# A nanobody interface with a GFA family protein

The starting design is a 119-residue nanobody (VHH) that sits against its target, a GFA family protein from unclassified Porticoccaceae, using all three CDR loops and a little of the framework. All structures and binding outcomes here are computed predictions, and none comes from an assay.

Target sequence: MLGSCLCGQIKYEVACFDPEISNCHCAMCRKFHGAAFATYGKVQRQDFRWLQGQALILTYQSSITAERGFCRCCGSSLYYKFVGQDDQISIAIGTLDEEPSRSVDNSIFCSSKPLWSVCNTDIPEYQEWRNPA

Starting binder sequence: QVQLVESGGGLVQAGGSLRLSCAASGSSVSGNDTGWYRQAPGKQRELVAAINFEAYTIYADSVKGRFTISRDNAKNTVYLQMNSLKPGDTAVYYCNLQDLSSRIFADYWGQGTQVTVSS

Predicted complex (target, then binder):
């Protein structure tokens, strides 16, 4: 699956996403994307590569542990990862140029949903992070 | 409203151990990012350790291998186990919670607990 930023200068490839693609409604996701939520899929290092334009990525540390990457030229929000974490990355699914092989599995941080957001879906909702036993 | 109450600070000899606790109310530790910062006299406040909503942990280089951050979700409490303490660890230790579950991203801080390590 190929993906890119809005201006097309940054390109990447994902072989597969981990299970549990999520719509995240936390305030950081909403502000970083200017949206009611962001859709993220987690990708292991062996399943991800930058194809071009990696030097155009700026990063912002949005919390104690979260680092967010975006295109310096067009502003496209591309990913987040945890500081010091090199074995995986969370990709903003909206930057894919191809349809992923799976649909969104759940919504997370639903306690942070804005009042203006419409919420009619049959997928599992979590008040915060996914917390299976 | 979110409140953080630290405890467990005190005076300890070098080589000793302390466990700091940060009890949270008004927000959950399991769904948010929490961490410990410290500030020594005449120095800037620095991050010591953090644990996030996915239970991913980070540590300052100066404390790796000696300090361990953990949490008890049932008690809504975050801990900092500090082993092999050195005089350089003397500082006021502050608990921080970054509330990811509210509609507005917000930081909350405790009042701090003094840790003094005597040689």
């Amino acid at each position: 699956m190929l993906g890119s930023c809005l201006c097309g200068q940054i390109k990447y490839e994902v072989a597969c996403f981990d299970p549990e693609i999520s719509n995240c409604h936390c305030a950081m996701c909403r502000k970083f994307h200017g949206a009611a939520f962001a859709t993220y899929g987690k990708v292991q290092r062996q399943d991800f590569r930058w194809l071009q334009g990696q030097a155009l990525i700026l990063t912002y540390q949005s919390s104690i542990t979260a680092e967010r990457g975006f295109c310096r030229c067009c502003g496209s929000s591309l990913y987040y990862k945890f500081v010091g974490q090199d074995d995986q990355i969370s990709i903003a699914i909206g930057t894919l140029d191809e349809e992923p092989s799976r649909s969104v599995d759940n919504s997370i941080f639903c306690s942070s949903k804005p009042l203006w957001s419409v919420c009619n879906t049959d997928i599992p909702e979590y008040q915060e992070w996914r917390n299976p036993a | 409203q979110v409140q953080l109450v630290e405890s467990g600070g005190g005076l300890v000899q070098a080589g000793g151990s302390l466990r700091l606790s940060c009890a949270a109310s008004g927000s959950s530790v399991s769904g948010n990012d929490t961490g410990w910062y410290r500030q020594a006299p005449g120095k800037q406040r620095e991050l010591v350790a953090a644990i996030n909503f996915e239970a991913y942990t980070i540590y300052a280089d100066s404390v790796k291998g000696r300090f361990t951050i953990s949490r008890d979700n049932a008690k809504n409490t975050v801990y900092l186990q500090m082993n092999s303490l050195k005089p350089g660890d003397t500082a006021v230790y502050y608990c921080n919670l970054q509330d990811l579950s509210s509609r507005i991203f917000a930081d909350y801080w405790g009042q701090g607990t003094q840790v003094t390590v005597s040689s």

Numbering is sequential along each chain and follows no antibody scheme. Target residues are always labelled as such; all others belong to the binder.

Much of the binder gathers around target S63, I64 and T65. D33 of CDR1 hydrogen-bonds to target S63 and T65, N52 bonds to the same threonine, and L47, A50, I58 and Q98 surround target I64. In CDR2, F53, E54 and Y56 lie against target F82, part of an aromatic patch with target F109 and W129, and E54 forms a salt bridge with target K42. CDR3 rests L100 and F105 on target M28 and makes backbone hydrogen bonds to the loop around target S112. S28 bonds to target E128.

Each design is built on, and compared with, the best one so far, called the parent.

## The aromatic patch and its neighbours

In this model, F53W appears to leave the binder better at binding the target. Tryptophan keeps the phenylalanine's contacts with target F82, F109 and W129 and also reaches target M28. Nearby, D33 gains contact with target I64 and hydrogen bonds to the backbone of target I64 and T65. The larger ring probably fills this hydrophobic surface more fully. The F53W design becomes the parent.

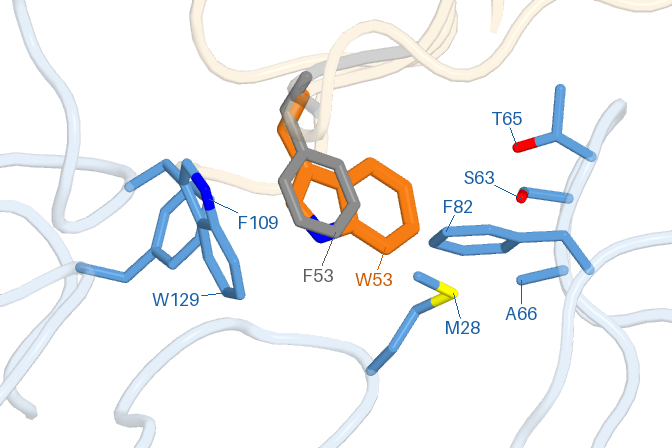
F53W beside target M28, F82, F109 and W129, with the old side chain in gray, the new one in orange and target residues in blue. Only one of the repeated predictions is pictured each time, with dashes for its possible hydrogen bonds; the description keeps to bonds found in a majority of the models.

Variant S28R/N52D is predicted to be strongly affinity-lowering. In the parent, S28 hydrogen-bonds to target E128, while N52 bonds to target T65 and lies against target F82. The variant cannot be placed reliably on the target, so its contacts are unknown. An aspartate may be costly so close to D33, another acid bonded to target T65, but the arginine could also be responsible.

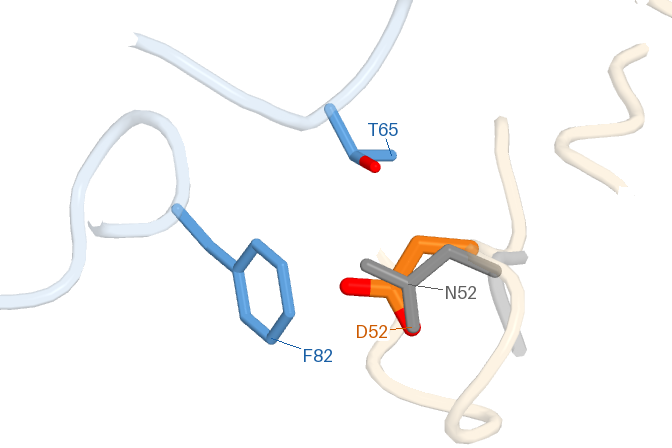
N52D near target T65 and F82, with the variant overlaid on the earlier design's pose.

The L100E/R103Y variant, set against the parent, is modelled as a roughly equivalent binder. Here L100 contacts target M28 and shares a backbone hydrogen bond with target A27, whereas glutamate only grazes the surface. Y103 settles against target R30, which the arginine hardly reached, and F105 gains contact with target K31. A loss at one position may offset a gain at the other. Neither change is kept.

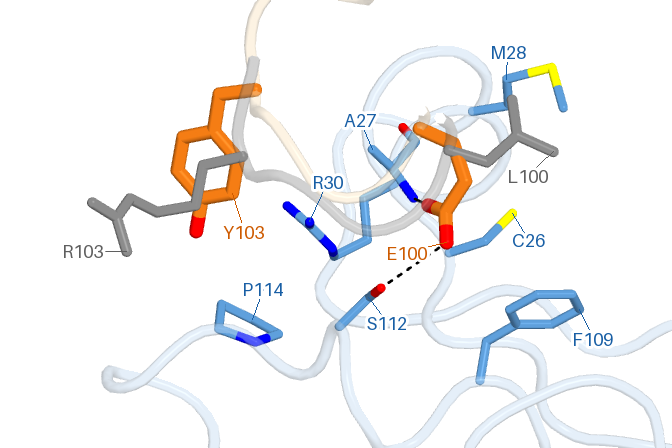
L100E/R103Y with target A27, M28, R30, F109 and S112.

The S28T/W53F changes are predicted to hurt binding. Threonine preserves the hydrogen bond to target E128. With phenylalanine back at position 53, the ring's contact with target M28 disappears, as do the bonds from D33 to the target backbone, although R71 gains a bond to the backbone of target A133. The smaller ring is the likelier cause.

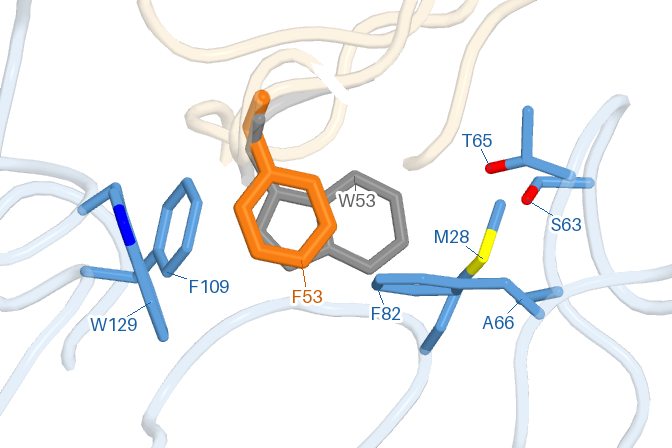
W53F among target M28, F82, F109 and W129.

## Around the target's charged side chains

In this model, S28T/S101G appears to leave the binder no better or worse at binding the target. T28 keeps the hydrogen bond to target E128 and adds some packing there. Position 101 bonds to target S112 through its backbone, which glycine can do as well as serine. Both changes seem tolerated, but the parent stays as it is.

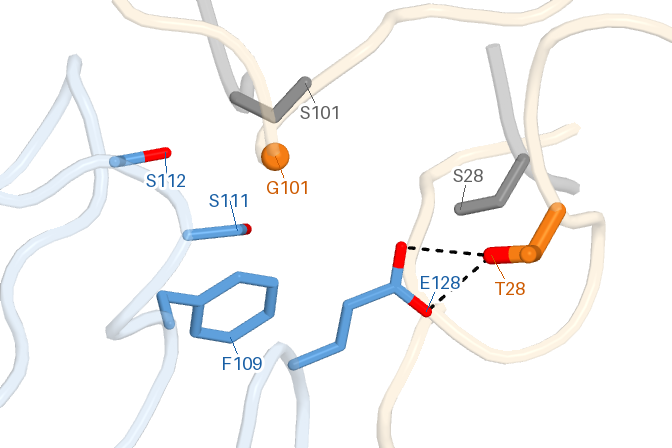
S28T/S101G near target F109, S111, S112 and E128.

Variant E54F/R103D is computed to be strongly affinity-lowering. F54 still lies against target F82 and W129, but it cannot make the glutamate's salt bridge to target K42 or its hydrogen bond to target Y80. D103 gains a salt bridge with target R30, F105 reaches target K31, and W53 trades target M28 for target Y80. A plausible reading is that the new contacts cannot pay for depriving the target's lysine and tyrosine of their polar partner.

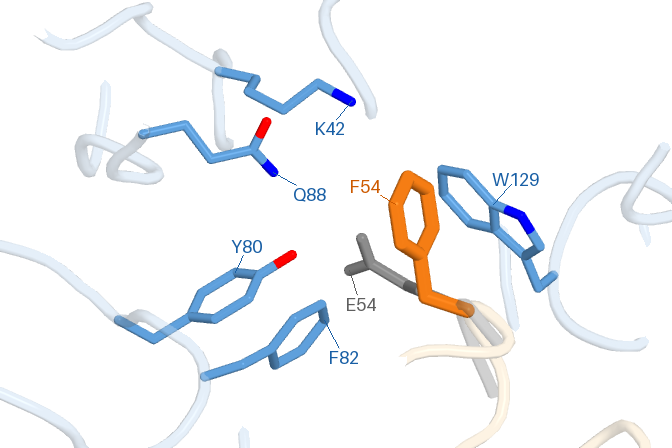
E54F beside target K42, Y80, F82 and W129.

The G31P/E54F variant is a far weaker predicted binder than the parent. F54 again gives up the bonds to target K42 and Y80. Proline presses against target E128, which glycine only brushed, and S28 loses its hydrogen bond to that residue. E54F is not tested alone, but its presence in both large losses suggests that this spot needs a carboxylate despite its aromatic surroundings.

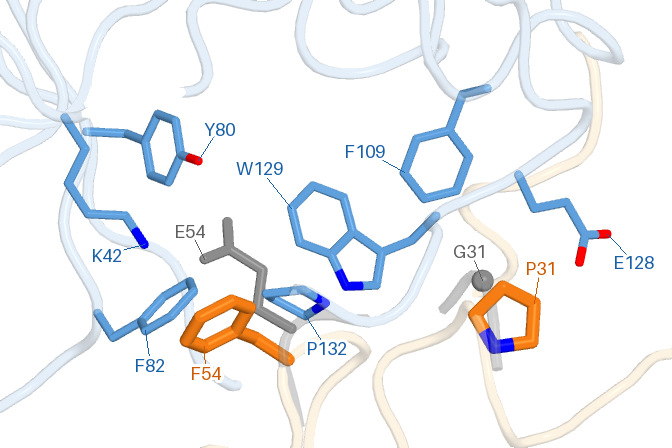
G31P/E54F with target K42, Y80, F82, E128 and W129.

## Target S63 to T65 and the adjoining rings

The D33W/I58V changes are expected to hurt binding severely. In the parent, D33 hydrogen-bonds to target S63 and T65 and to the backbone of target I64 and T65, while I58 leans on target I64 and T65. No dependable binding arrangement emerges for the variant. Valine is a modest trim, whereas a bulky indole cannot accept hydrogen bonds as a carboxylate does, so D33W is the more likely cause.

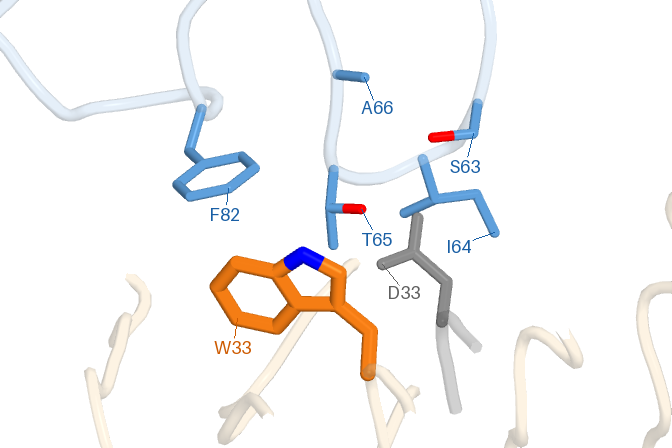
D33W at target S63, I64, T65 and A66.

In this model, T34V/Q98N appears to make the nanobody better at binding the target. Position 34 has only marginal contact with target I64 as either residue. N98, like the glutamine, sits against target S63 and I64 and bonds to the latter's backbone. Elsewhere, L100 gains contact with target C26 and S101 bonds to target E128, while I58 leaves target I64. The contacts at the changed positions do not explain the gain, though a small resettling of the loops might. Both changes join W53 in the parent.

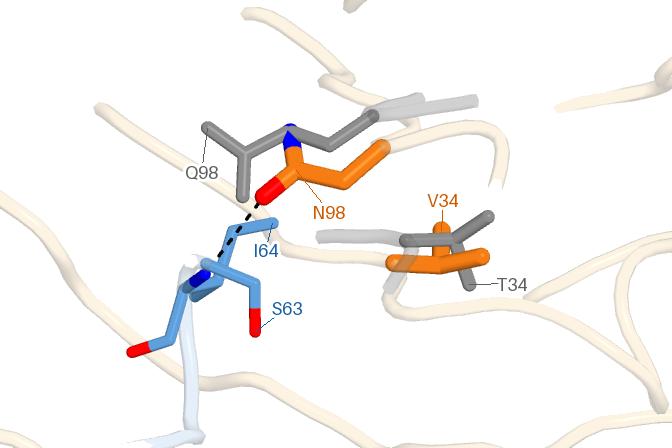
T34V/Q98N next to target S63 and I64.

Variant S28K/W53I is predicted to lower affinity sharply. It replaces the serine that bonds to target E128 and the ring that spans target M28, F82, F109 and W129, and the resulting complex is too uncertain to read. Isoleucine probably cannot cover the patch as a flat ring does. However, S28R also appeared in a design with a large loss, so a long basic residue at position 28 may contribute.

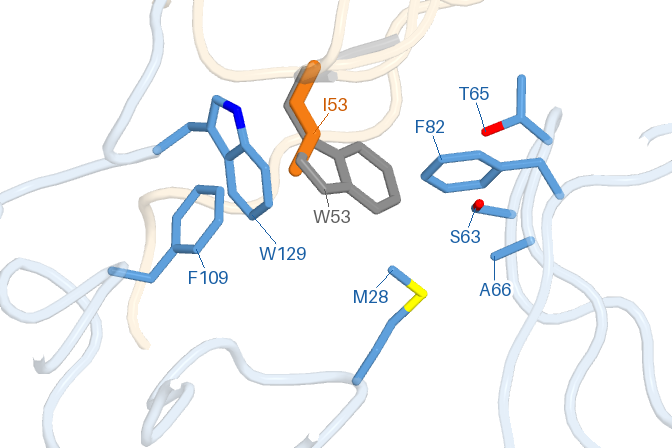
W53I among target M28, F82, F109 and W129.

## The helix at target M28 and the CDR2 flank

The L100M/I104P variant, set against the parent, is a stronger binder in the prediction. Methionine keeps the leucine's contacts with target C26 and M28 but leaves target F109, and its backbone bonds to target A27 in place of target S112. I104 only skimmed target A27, and P104 makes no consistent contact. R103 now lies against target A27 and R30, despite sharing the latter's charge. S101 loses its backbone bonds to target S111 and S112, and W53 loses target M28.

CDR3 thus seems to shift toward the target helix. The flexible methionine may fit better, or the proline may hold the loop in a useful shape; their effects cannot be separated. Both are carried into the parent.

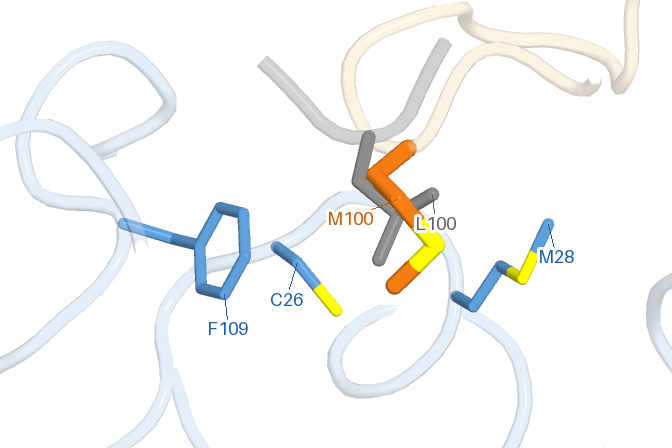
L100M beside target C26, M28 and F109.

The I58T change is about neutral for predicted binding. Isoleucine rests on target T65 and V83, which the smaller, polar threonine scarcely reaches, and N96 picks up a contact with target I64. The packing at position 58 therefore seems either minor or easily made up elsewhere. The parent keeps I58.

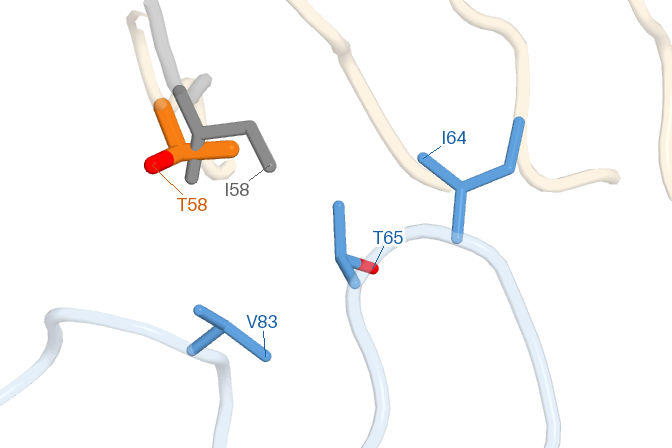
I58T near target I64, T65 and V83.

In this model, S28P/F105L appears to leave binding much as it was. Proline replaces the hydrogen bond to target E128 with simple packing. L105 touches target A27 and K31 as well as the phenylalanine's partner, target M28. S101 gains a bond to target S112, while I58 loses target V83 and R103 loses target A27. Apparently neither the hydroxyl at position 28 nor the ring at position 105 is essential, and the parent is unchanged.

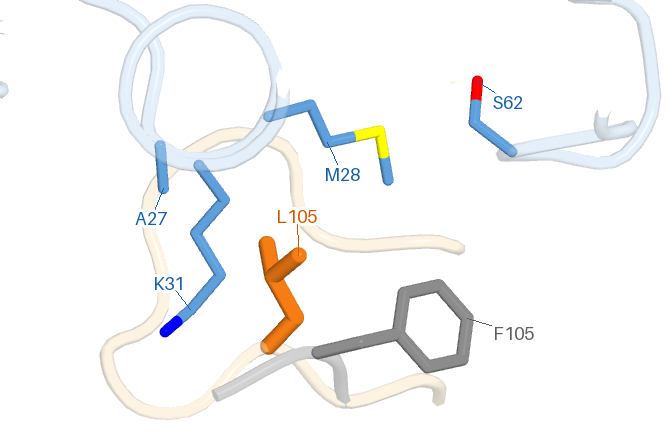
F105L against target A27, M28 and K31.

## Target F82 and the nearby hydrogen bonds

Variant W53F is computed to be affinity-lowering. Both rings contact target F82, F109 and W129, and the only contact lost is between I58 and target T65. Since W53 does not reach target M28 in this parent, that contact cannot be the whole reason tryptophan is preferred. Broader coverage of the same aromatic partners is an explanation that fits both parents.

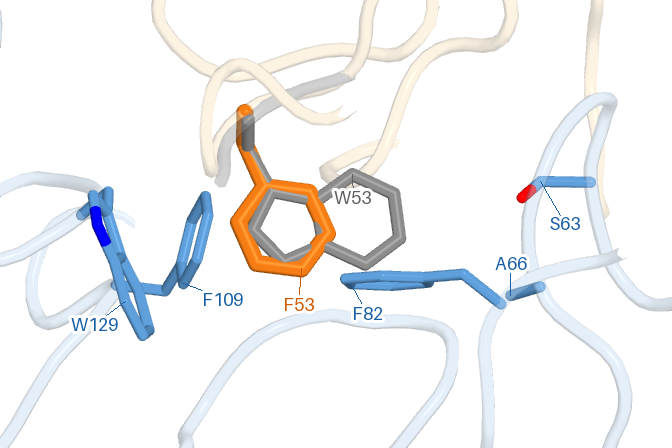
W53F with target F82, F109 and W129.

The N52S variant is modelled as a weaker binder than the parent. Serine still touches target T65 and F82 but lacks the asparagine's hydrogen bond to the threonine. Y56 also loses its bond to the backbone of target V83, while W53 gains contacts with target A66 and Y80. Serine is probably too short to bond from this position, and the added packing does not appear to compensate.

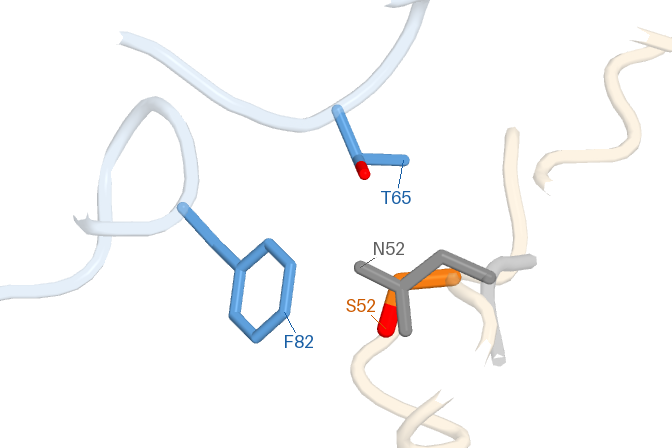
N52S beside target T65 and F82.

The G31A/W53F changes hurt binding in the prediction. Alanine meets target E128 more closely than glycine, and S28 loses its bond there, as it did in the design with P31. F53 keeps the same aromatic partners, but E54 loses its bond to target Y80 and I58 its contact with target T65. W53F is unfavorable alone, so any added cost from alanine is unclear.

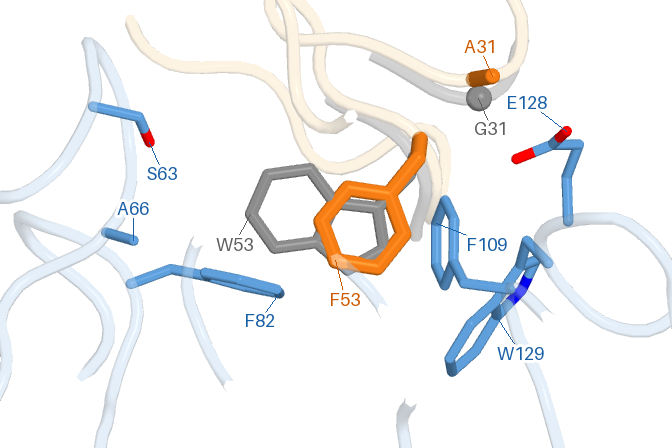
G31A/W53F with target F82, F109, E128 and W129.

In this model, Y56N/R103K appears to leave the binder worse at binding the target. Tyrosine lies along target F82 and Q85 and bonds to the backbone of target V83 and Q85. Asparagine still touches target F82 and bonds to target Q85, but loses the backbone bonds. K103 stays against target A27, moves its packing from target R30 to target K31, and keeps a positive charge near that arginine. Given the tolerance seen earlier at position 103, losing the tyrosine is the more plausible cause.

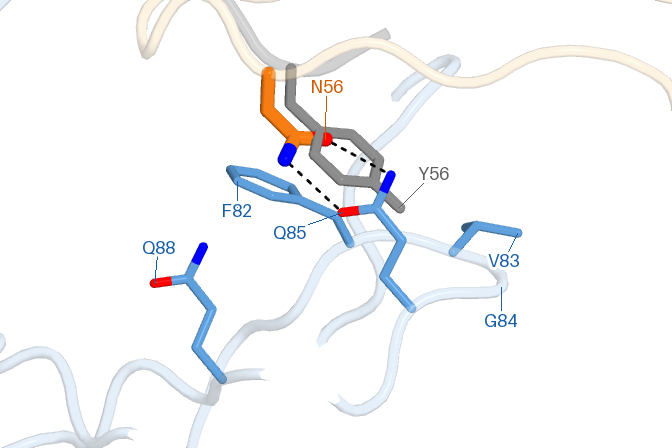
Y56N along target F82, V83, G84 and Q85.

Variant D33L/N98I is predicted to be strongly affinity-lowering. D33 and N98 both hydrogen-bond to the target's S63 to T65 segment, and their replacements have no polar side-chain atoms to do so. The variant yields no trustworthy placement on the target. Although target I64 is hydrophobic, the backbone and hydroxyl groups around it probably need polar partners.

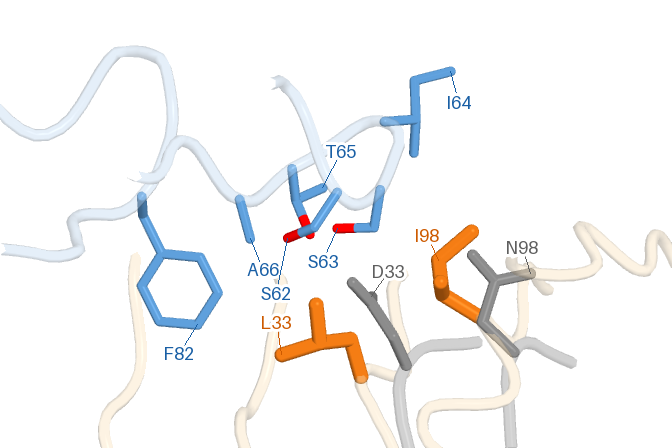
D33L/N98I around target S63, I64 and T65.

## The whole interface

The best design overall is F53W/T34V/Q98N/L100M/I104P. It is predicted to bind far better than the starting design, and its interface is modelled with confidence.

Final binder sequence: QVQLVESGGGLVQAGGSLRLSCAASGSSVSGNDVGWYRQAPGKQRELVAAINWEAYTIYADSVKGRFTISRDNAKNTVYLQMNSLKPGDTAVYYCNLNDMSSRPFADYWGQGTQVTVSS

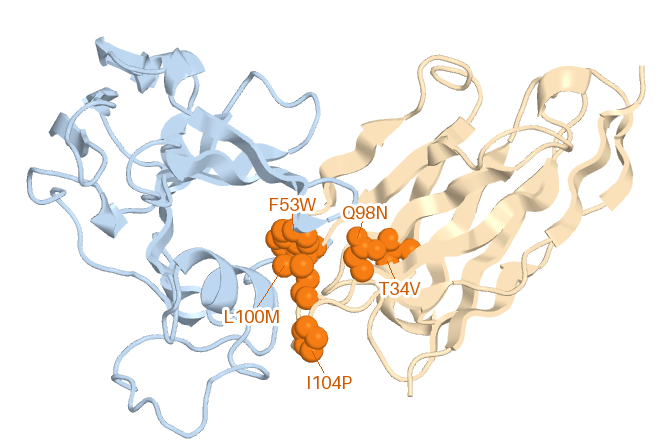
The final complex, with the target in pale blue, the binder in pale orange and the side chains that differ from the start as orange spheres.

The predictions favor a binder that covers the target's aromatic patch while satisfying the polar groups beside it. The clearest preferences, each shown by a single change, are tryptophan at position 53 against target F82, F109 and W129, and asparagine at position 52 bonding to target T65. Paired changes suggest keeping aspartate at 33 for the target's S63 to T65 segment, glutamate at 54 for target K42 and Y80, and tyrosine at 56 for the backbone of target V83 and Q85.

In CDR3, the favored design has a short amide at 98, introduced together with V34, and methionine at 100 against target C26 and M28, introduced together with P104. There is more latitude at positions 58, 101, 103 and 105, and position 28 accepts threonine or proline in the pairs tried.

The predictions argue against shrinking residues 52 or 53 and against replacing the acids at 33 and 54 with hydrophobic side chains. Long basic residues at 28 and replacements for G31 also deserve caution, although they appear only alongside other suspect changes.